# Reading substitutions in a minibinder against a GCN5 family acetyltransferase

The target is a GCN5 family acetyltransferase from Actinomycetes.

Target sequence: MRLSVGGEDKELSELLDRALTEFNARATGVADEGELSVRATDDTGAVVGGVTGWTWGTGCEIHMLWVRDDQRGTGLGTRLVRAAEAEARRRGCRHVAVSSYTFQAPDFYRKLGYTETGRTPGVPGGHEDVHLHKHLTDD

Starting minibinder sequence: GEEEKQKKELKELFGDFMKEYEQDSKELAKAKTVEQVEQTLAIFLNAYRDFVSQANNGYKEPVKTDYLKKAKEVKAKFLADYEKQMAAVKKANQ

All structures and binding outcomes here are computed predictions, and none has been measured experimentally.

## 1. N46E/S53H

On the binder's second helix, Asn46 hydrogen-bonds to target Arg89 and the backbone of target Arg82, while Ser53 grazes target Thr137. Replacing both gives a large predicted gain, and this mutant becomes the parent, the design on which further substitutions are made.

Glu46 forms a salt bridge with Arg89 and lies against target Glu85 and Ala86, while His53 rests on Thr137. The new charge pair plausibly outweighs repulsion from Glu85, although either substitution could contribute.

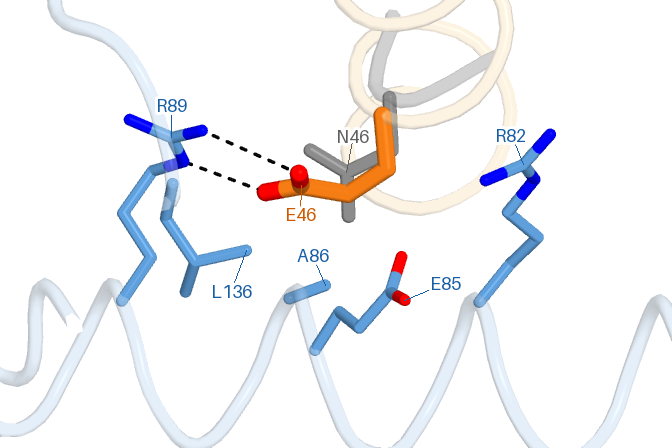
N46E, with the old side chain in gray, the new one in orange, and target residues including Arg82, Glu85, Ala86 and Arg89 in blue. Here and below, any dashes link polar atoms that lie close in one sampled model; only those that persist from model to model count as bonds in the text.

## 2. E20I/D24E

In the binder's first helix, Glu20 touches target Thr78 and pairs with target Arg82, while Asp24 pairs with target Arg79. The mutant is computed to be unfavorable, so the parent stays.

Glu24 preserves the bridge to Arg79, but Ile20 keeps only the Thr78 contact, and binder Asp50 now sits near the like charge of target Glu85. Losing an acidic partner for Arg82 is a likely cost.

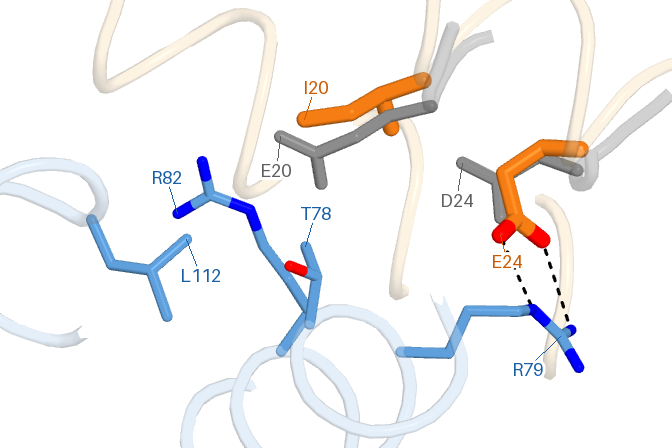
E20I/D24E beside target Thr78, Arg79 and Arg82.

## 3. E27S/I43D

Binder Glu27, in the first helix, leans on target Arg79, and Ile43, in the second, nestles against target Arg79, Arg82 and Ala83. This pair of substitutions is expected to reduce affinity sharply.

The mutant cannot be placed reliably on the target, so its contacts are unknown. One possibility is that aspartate, short and costly to strip of water, makes a poor replacement for a nonpolar side chain within the interface.

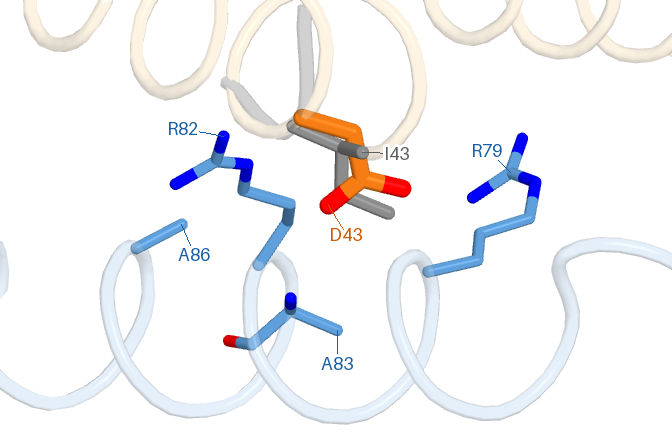
I43D laid onto the parent's pose, near target Arg79, Arg82 and Ala83.

## 4. I43M/Q54M

Methionine replaces both binder Ile43, which contacts target Arg79, Arg82 and Ala83, and Gln54, farther along the same helix, which brushes target Lys111, Leu112 and Gly113. The result is a predicted loss.

Met43 reaches the same residues as isoleucine, Met54 makes no lasting contact, and binder Asp50 again approaches target Glu85. A flexible chain may fill the space at 43 less well than a branched one, but the substitutions cannot be judged separately.

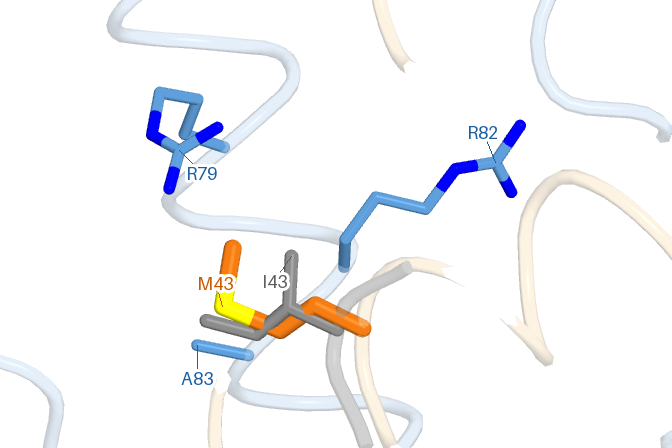
I43M against target Arg79, Arg82 and Ala83.

## 5. Q23N/D50S

Gln23, in the binder's first helix, skims target Arg79. Asp50, in the second, forms salt bridges with target Arg82 and Lys134. The mutant is expected to enhance affinity and becomes the new parent.

Asn23 hydrogen-bonds to the backbone of target Thr74, Ser50 does so to the backbone of target Leu112, and binder Glu46 now also lies against Arg82. Giving up salt bridges may pay here because a small neutral residue can bond to the backbone without adding negative charge near binder Glu46 and target Glu85.

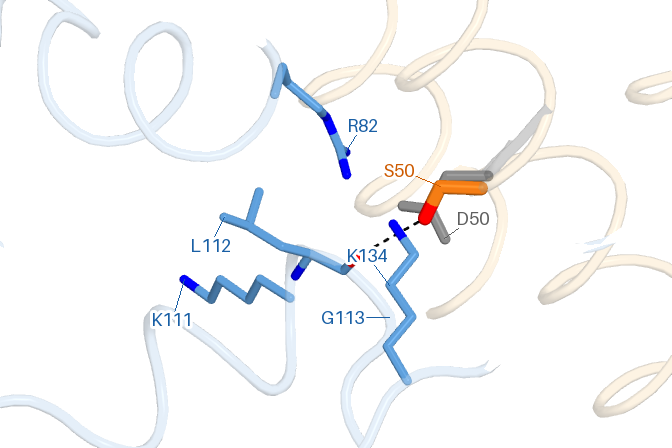
D50S among target Arg82, Leu112 and Lys134.

## 6. E20Y/E46Y

Tyrosine replaces binder Glu20, the partner of target Arg82, and binder Glu46, the partner of target Arg89. The combination is computed to be strongly unfavorable.

No dependable binding arrangement emerges. Bulky neutral rings cannot make the glutamates' salt bridges and may also crowd the target helix.

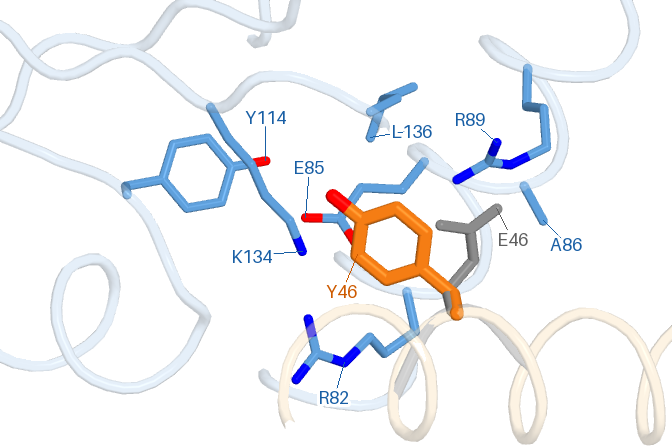
E46Y laid onto the parent's pose, with target Arg82, Glu85, Ala86 and Arg89.

## 7. L13D/D16Q

Leu13 and Asp16, in the binder's first helix, each make only glancing contact with target Lys111. Predicted binding is essentially unchanged, and the parent is retained.

Gln16 settles against Lys111, while Asp13 finds no regular partner. These positions probably lie at the rim of the interface, where a contact with a mobile lysine is worth little.

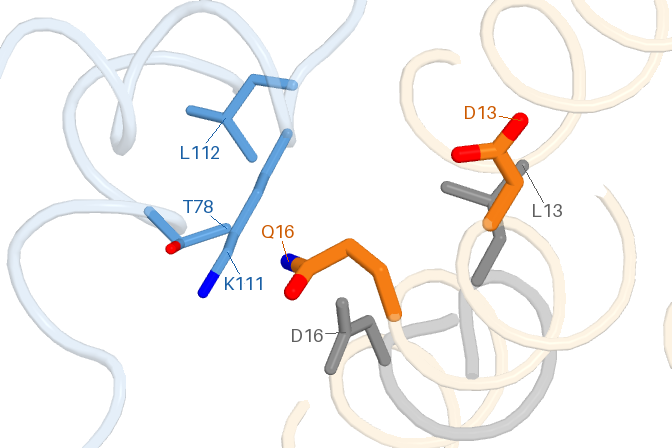
L13D/D16Q near target Thr78, Lys111 and Leu112.

## 8. E20D/Q54H

Binder Glu20 lies along target Thr78 and bridges to target Arg82, and binder Gln54 rests against target Gly113 in this parent. The substitutions bring a large predicted loss.

Asp20 keeps the salt bridge but loses Thr78, and His54 has no consistent contact. Charge alone may be insufficient at 20, where glutamate's extra methylene adds reach and packing surface. The lost Gly113 contact could matter too.

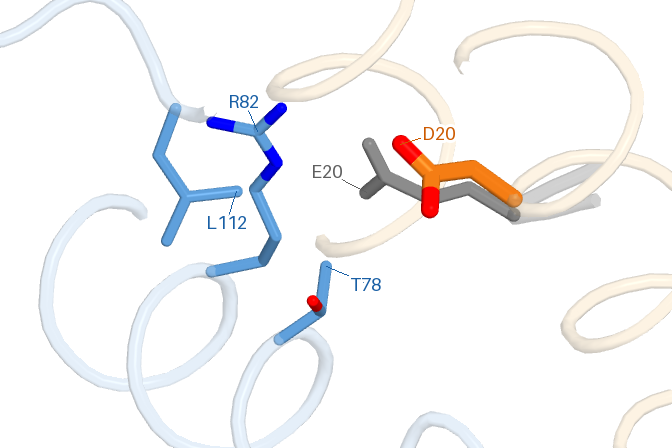
E20D with target Thr78, Arg82 and Leu112.

## 9. E46K/S50N

Binder Glu46 pairs with target Arg89, and binder Ser50 bonds to the backbone of target Leu112. Changing them to lysine and asparagine is expected to hurt badly.

The modelled complex is too uncertain to show contacts. Lysine would put a positive charge near Arg89, and asparagine may not reproduce serine's hydrogen-bond geometry.

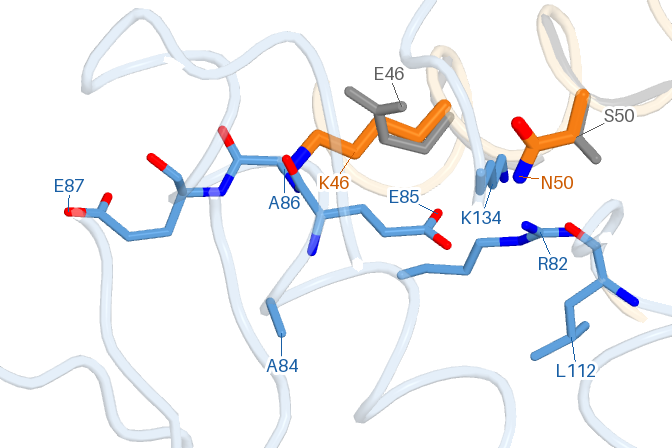
E46K/S50N laid onto the parent's pose, near target Arg82, Glu85, Leu112 and Lys134.

## 10. D16A/E46I

Binder Asp16 lightly touches target Lys111, while binder Glu46 sits against target Arg82, Glu85 and Ala86 and bridges to Arg89. The mutant is computed to be highly unfavorable.

Ile46 retains the packing but has no salt bridge, Ala16 is out of contact, and binder Ser50 loses its bond to target Leu112. Since position 16 tolerates a change in mutant 7, the missing charge at 46 is the likelier cause.

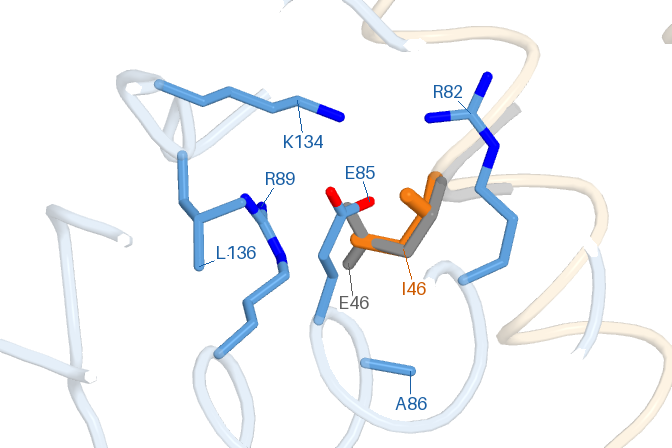
E46I facing target Arg82, Glu85, Ala86 and Arg89.

## 11. Q54M/E61V

Binder Gln54 contacts target Gly113, whereas Glu61 lies in a binder loop with no persistent target contact. The computed effect is neutral, and neither substitution is kept.

Met54 touches target Leu112 as well as Gly113, and Val61 remains unengaged. This tolerance of methionine suggests that I43M is the costlier part of mutant 4, although the parents differ.

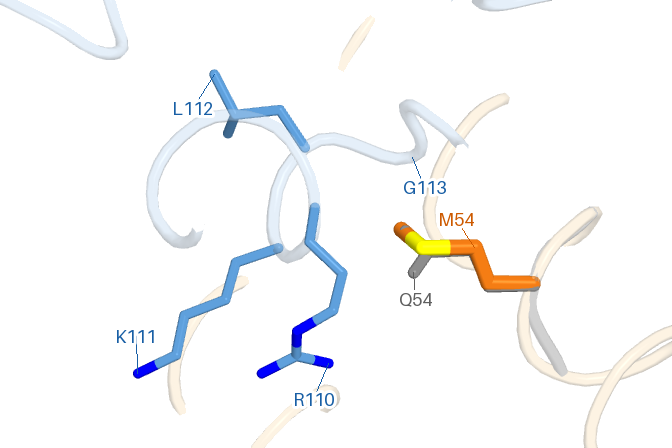
Q54M beside target Lys111, Leu112 and Gly113.

## 12. E46D/A47L

Binder Glu46 reaches target Arg89, and its small neighbor Ala47 fits against target Arg82. Shortening one and enlarging the other is expected to reduce affinity greatly.

The prediction settles on no trustworthy pose. Aspartate may fall short of Arg89 despite its matching charge, leucine may crowd Arg82, or both may occur.

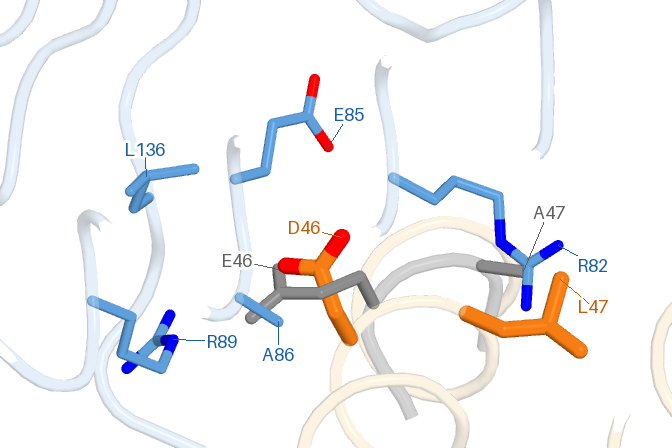
E46D/A47L with target Arg82, Glu85, Ala86 and Arg89.

## 13. E27L/R49M

Binder Glu27 touches target Arg79. Arg49, on the binder's second helix, forms a salt bridge with target Asp139 and lies against target Arg89 despite their like charges. A large predicted loss follows their replacement.

The binder's placement becomes uncertain, leaving no contacts to interpret. Any relief from repulsion between the arginines may be outweighed by losing the Asp139 bridge or the acid near Arg79.

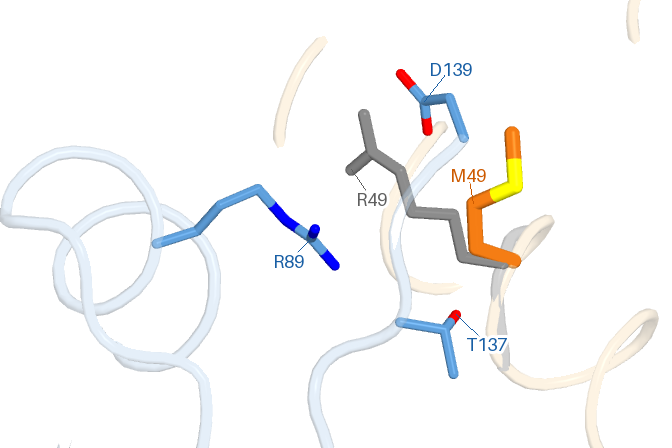
R49M laid onto the parent's pose, near target Arg89, Thr137 and Asp139.

## 14. E20D/E46I

Binder Glu20 contacts target Thr78 and Arg82, and binder Glu46 pairs with target Arg89. This mutant is expected to hurt severely.

It yields no reliable complex. Each substitution also appears in an earlier large predicted loss, consistent with a need for length at 20 and negative charge at 46.

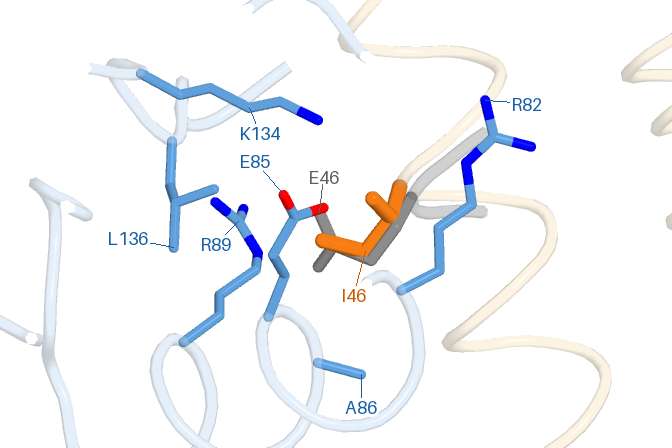
E46I amid target Arg82, Glu85, Ala86 and Arg89.

## 15. L13V/I43L

Binder Leu13 just reaches target Lys111, and binder Ile43 sits on target Arg82 and Ala83. Both replacements keep the side chain aliphatic. Together they are computed to be very unfavorable.

Val13 loses touch with the target, while Leu43 keeps both partners and adds target Arg79. These contacts do not explain the loss. Isoleucine's particular shape may matter, or valine may weaken the binder's first helix.

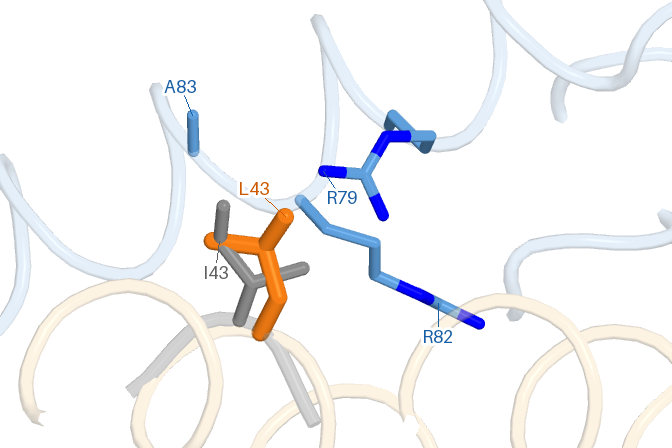
I43L against target Arg79, Arg82 and Ala83.

## 16. D16V/E27P

In the binder's first helix, Asp16 brushes target Lys111 and Glu27 leans on target Arg79. Predicted affinity stays about level, so the parent stands.

Val16 and Pro27 make much the same contacts as before, suggesting that neither acid is essential. Proline often disrupts helices, however, so its apparent tolerance deserves caution.

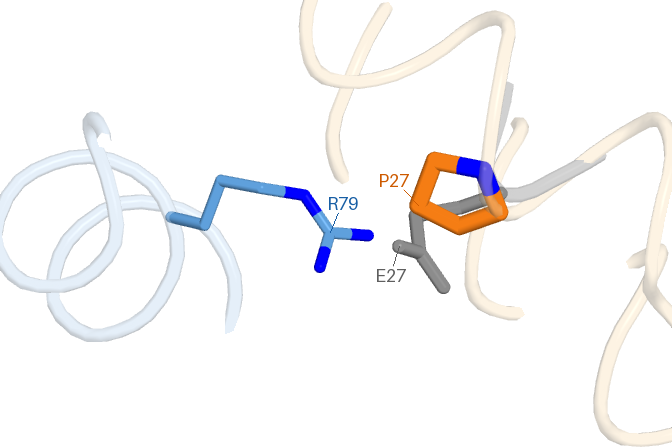
E27P next to target Arg79.

## 17. Q39L/A47S

On the binder's second helix, Gln39 has no regular target partner, and Ala47 abuts target Arg82. The mutant is expected neither to help nor to hurt, and is not carried forward.

Leu39 makes no lasting contact, and Ser47 stays against Arg82. Serine is probably small enough to fit where alanine does.

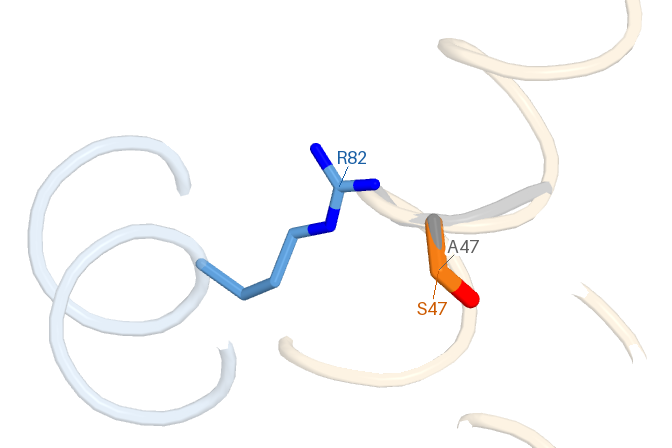
A47S next to target Arg82.

## 18. Q39L/H53S

Binder Gln39, which does not engage the target, becomes leucine, while binder His53, resting on target Thr137, returns to serine. This pair is computed to be favorable and is kept.

Leu39 grazes target Ala83, and Ser53 only brushes Thr137. Such light contacts hardly explain the gain. Q39L is also part of the neutral mutant 17, which hints at a role for Ser53 without isolating it. The result also points to N46E as the likelier source of the gain in mutant 1.

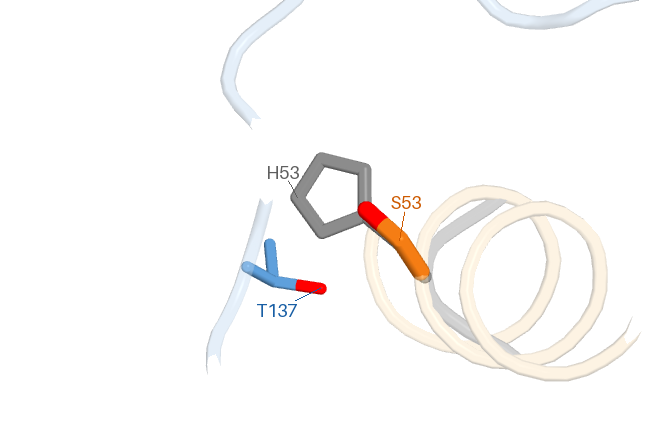
H53S beside target Thr137.

## The final design and what the target favors

Mutant 18 is the best design overall. It differs from the start by Q23N/Q39L/N46E/D50S, with a large predicted gain and a confidently modelled interface.

Final sequence: GEEEKQKKELKELFGDFMKEYENDSKELAKAKTVEQVELTLAIFLEAYRSFVSQANNGYKEPVKTDYLKKAKEVKAKFLADYEKQMAAVKKANQ

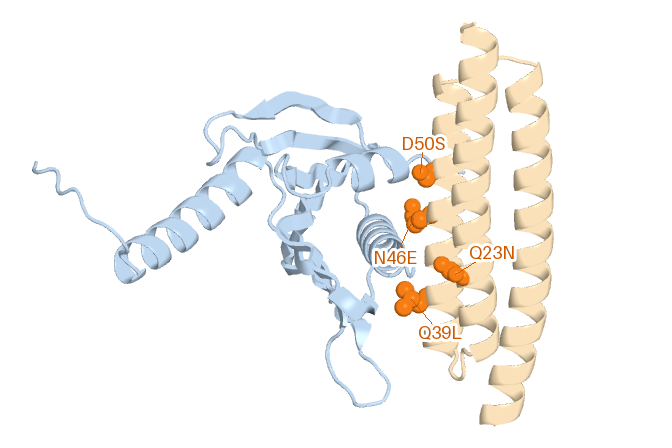
The final complex, with the target in pale blue, the binder in pale orange, and side chains that differ from the start as orange spheres.

The predictions favor acidic side chains that meet the arginines along the target helix: binder Asp24 with Arg79, Glu20 with Arg82, and Glu46 with Arg89. Glutamate appears to supply both reach and charge at 20 and 46. Every mutant that replaces either glutamate is a predicted loss, though each carries a second substitution.

Against target Arg82 and Ala83, the preference is for isoleucine at binder position 43, with a small residue at 47 beside Arg82. Binder Arg49 pairs with target Asp139, and Ser50 hydrogen-bonds to target Lys134 and the Leu112 backbone. Binder Asn23's bond to target Thr74 does not persist in the final model, so its value is uncertain.

Binder positions 16, 27, 54 and 61 accept at least some changes. The predictions argue against shortening or neutralizing Glu20 or Glu46, reversing the charge at 46, or exchanging Ile43 even for a similar nonpolar residue. More tentatively, they disfavor bulk at 47, removal of Arg49, and an acid at 50 near target Glu85.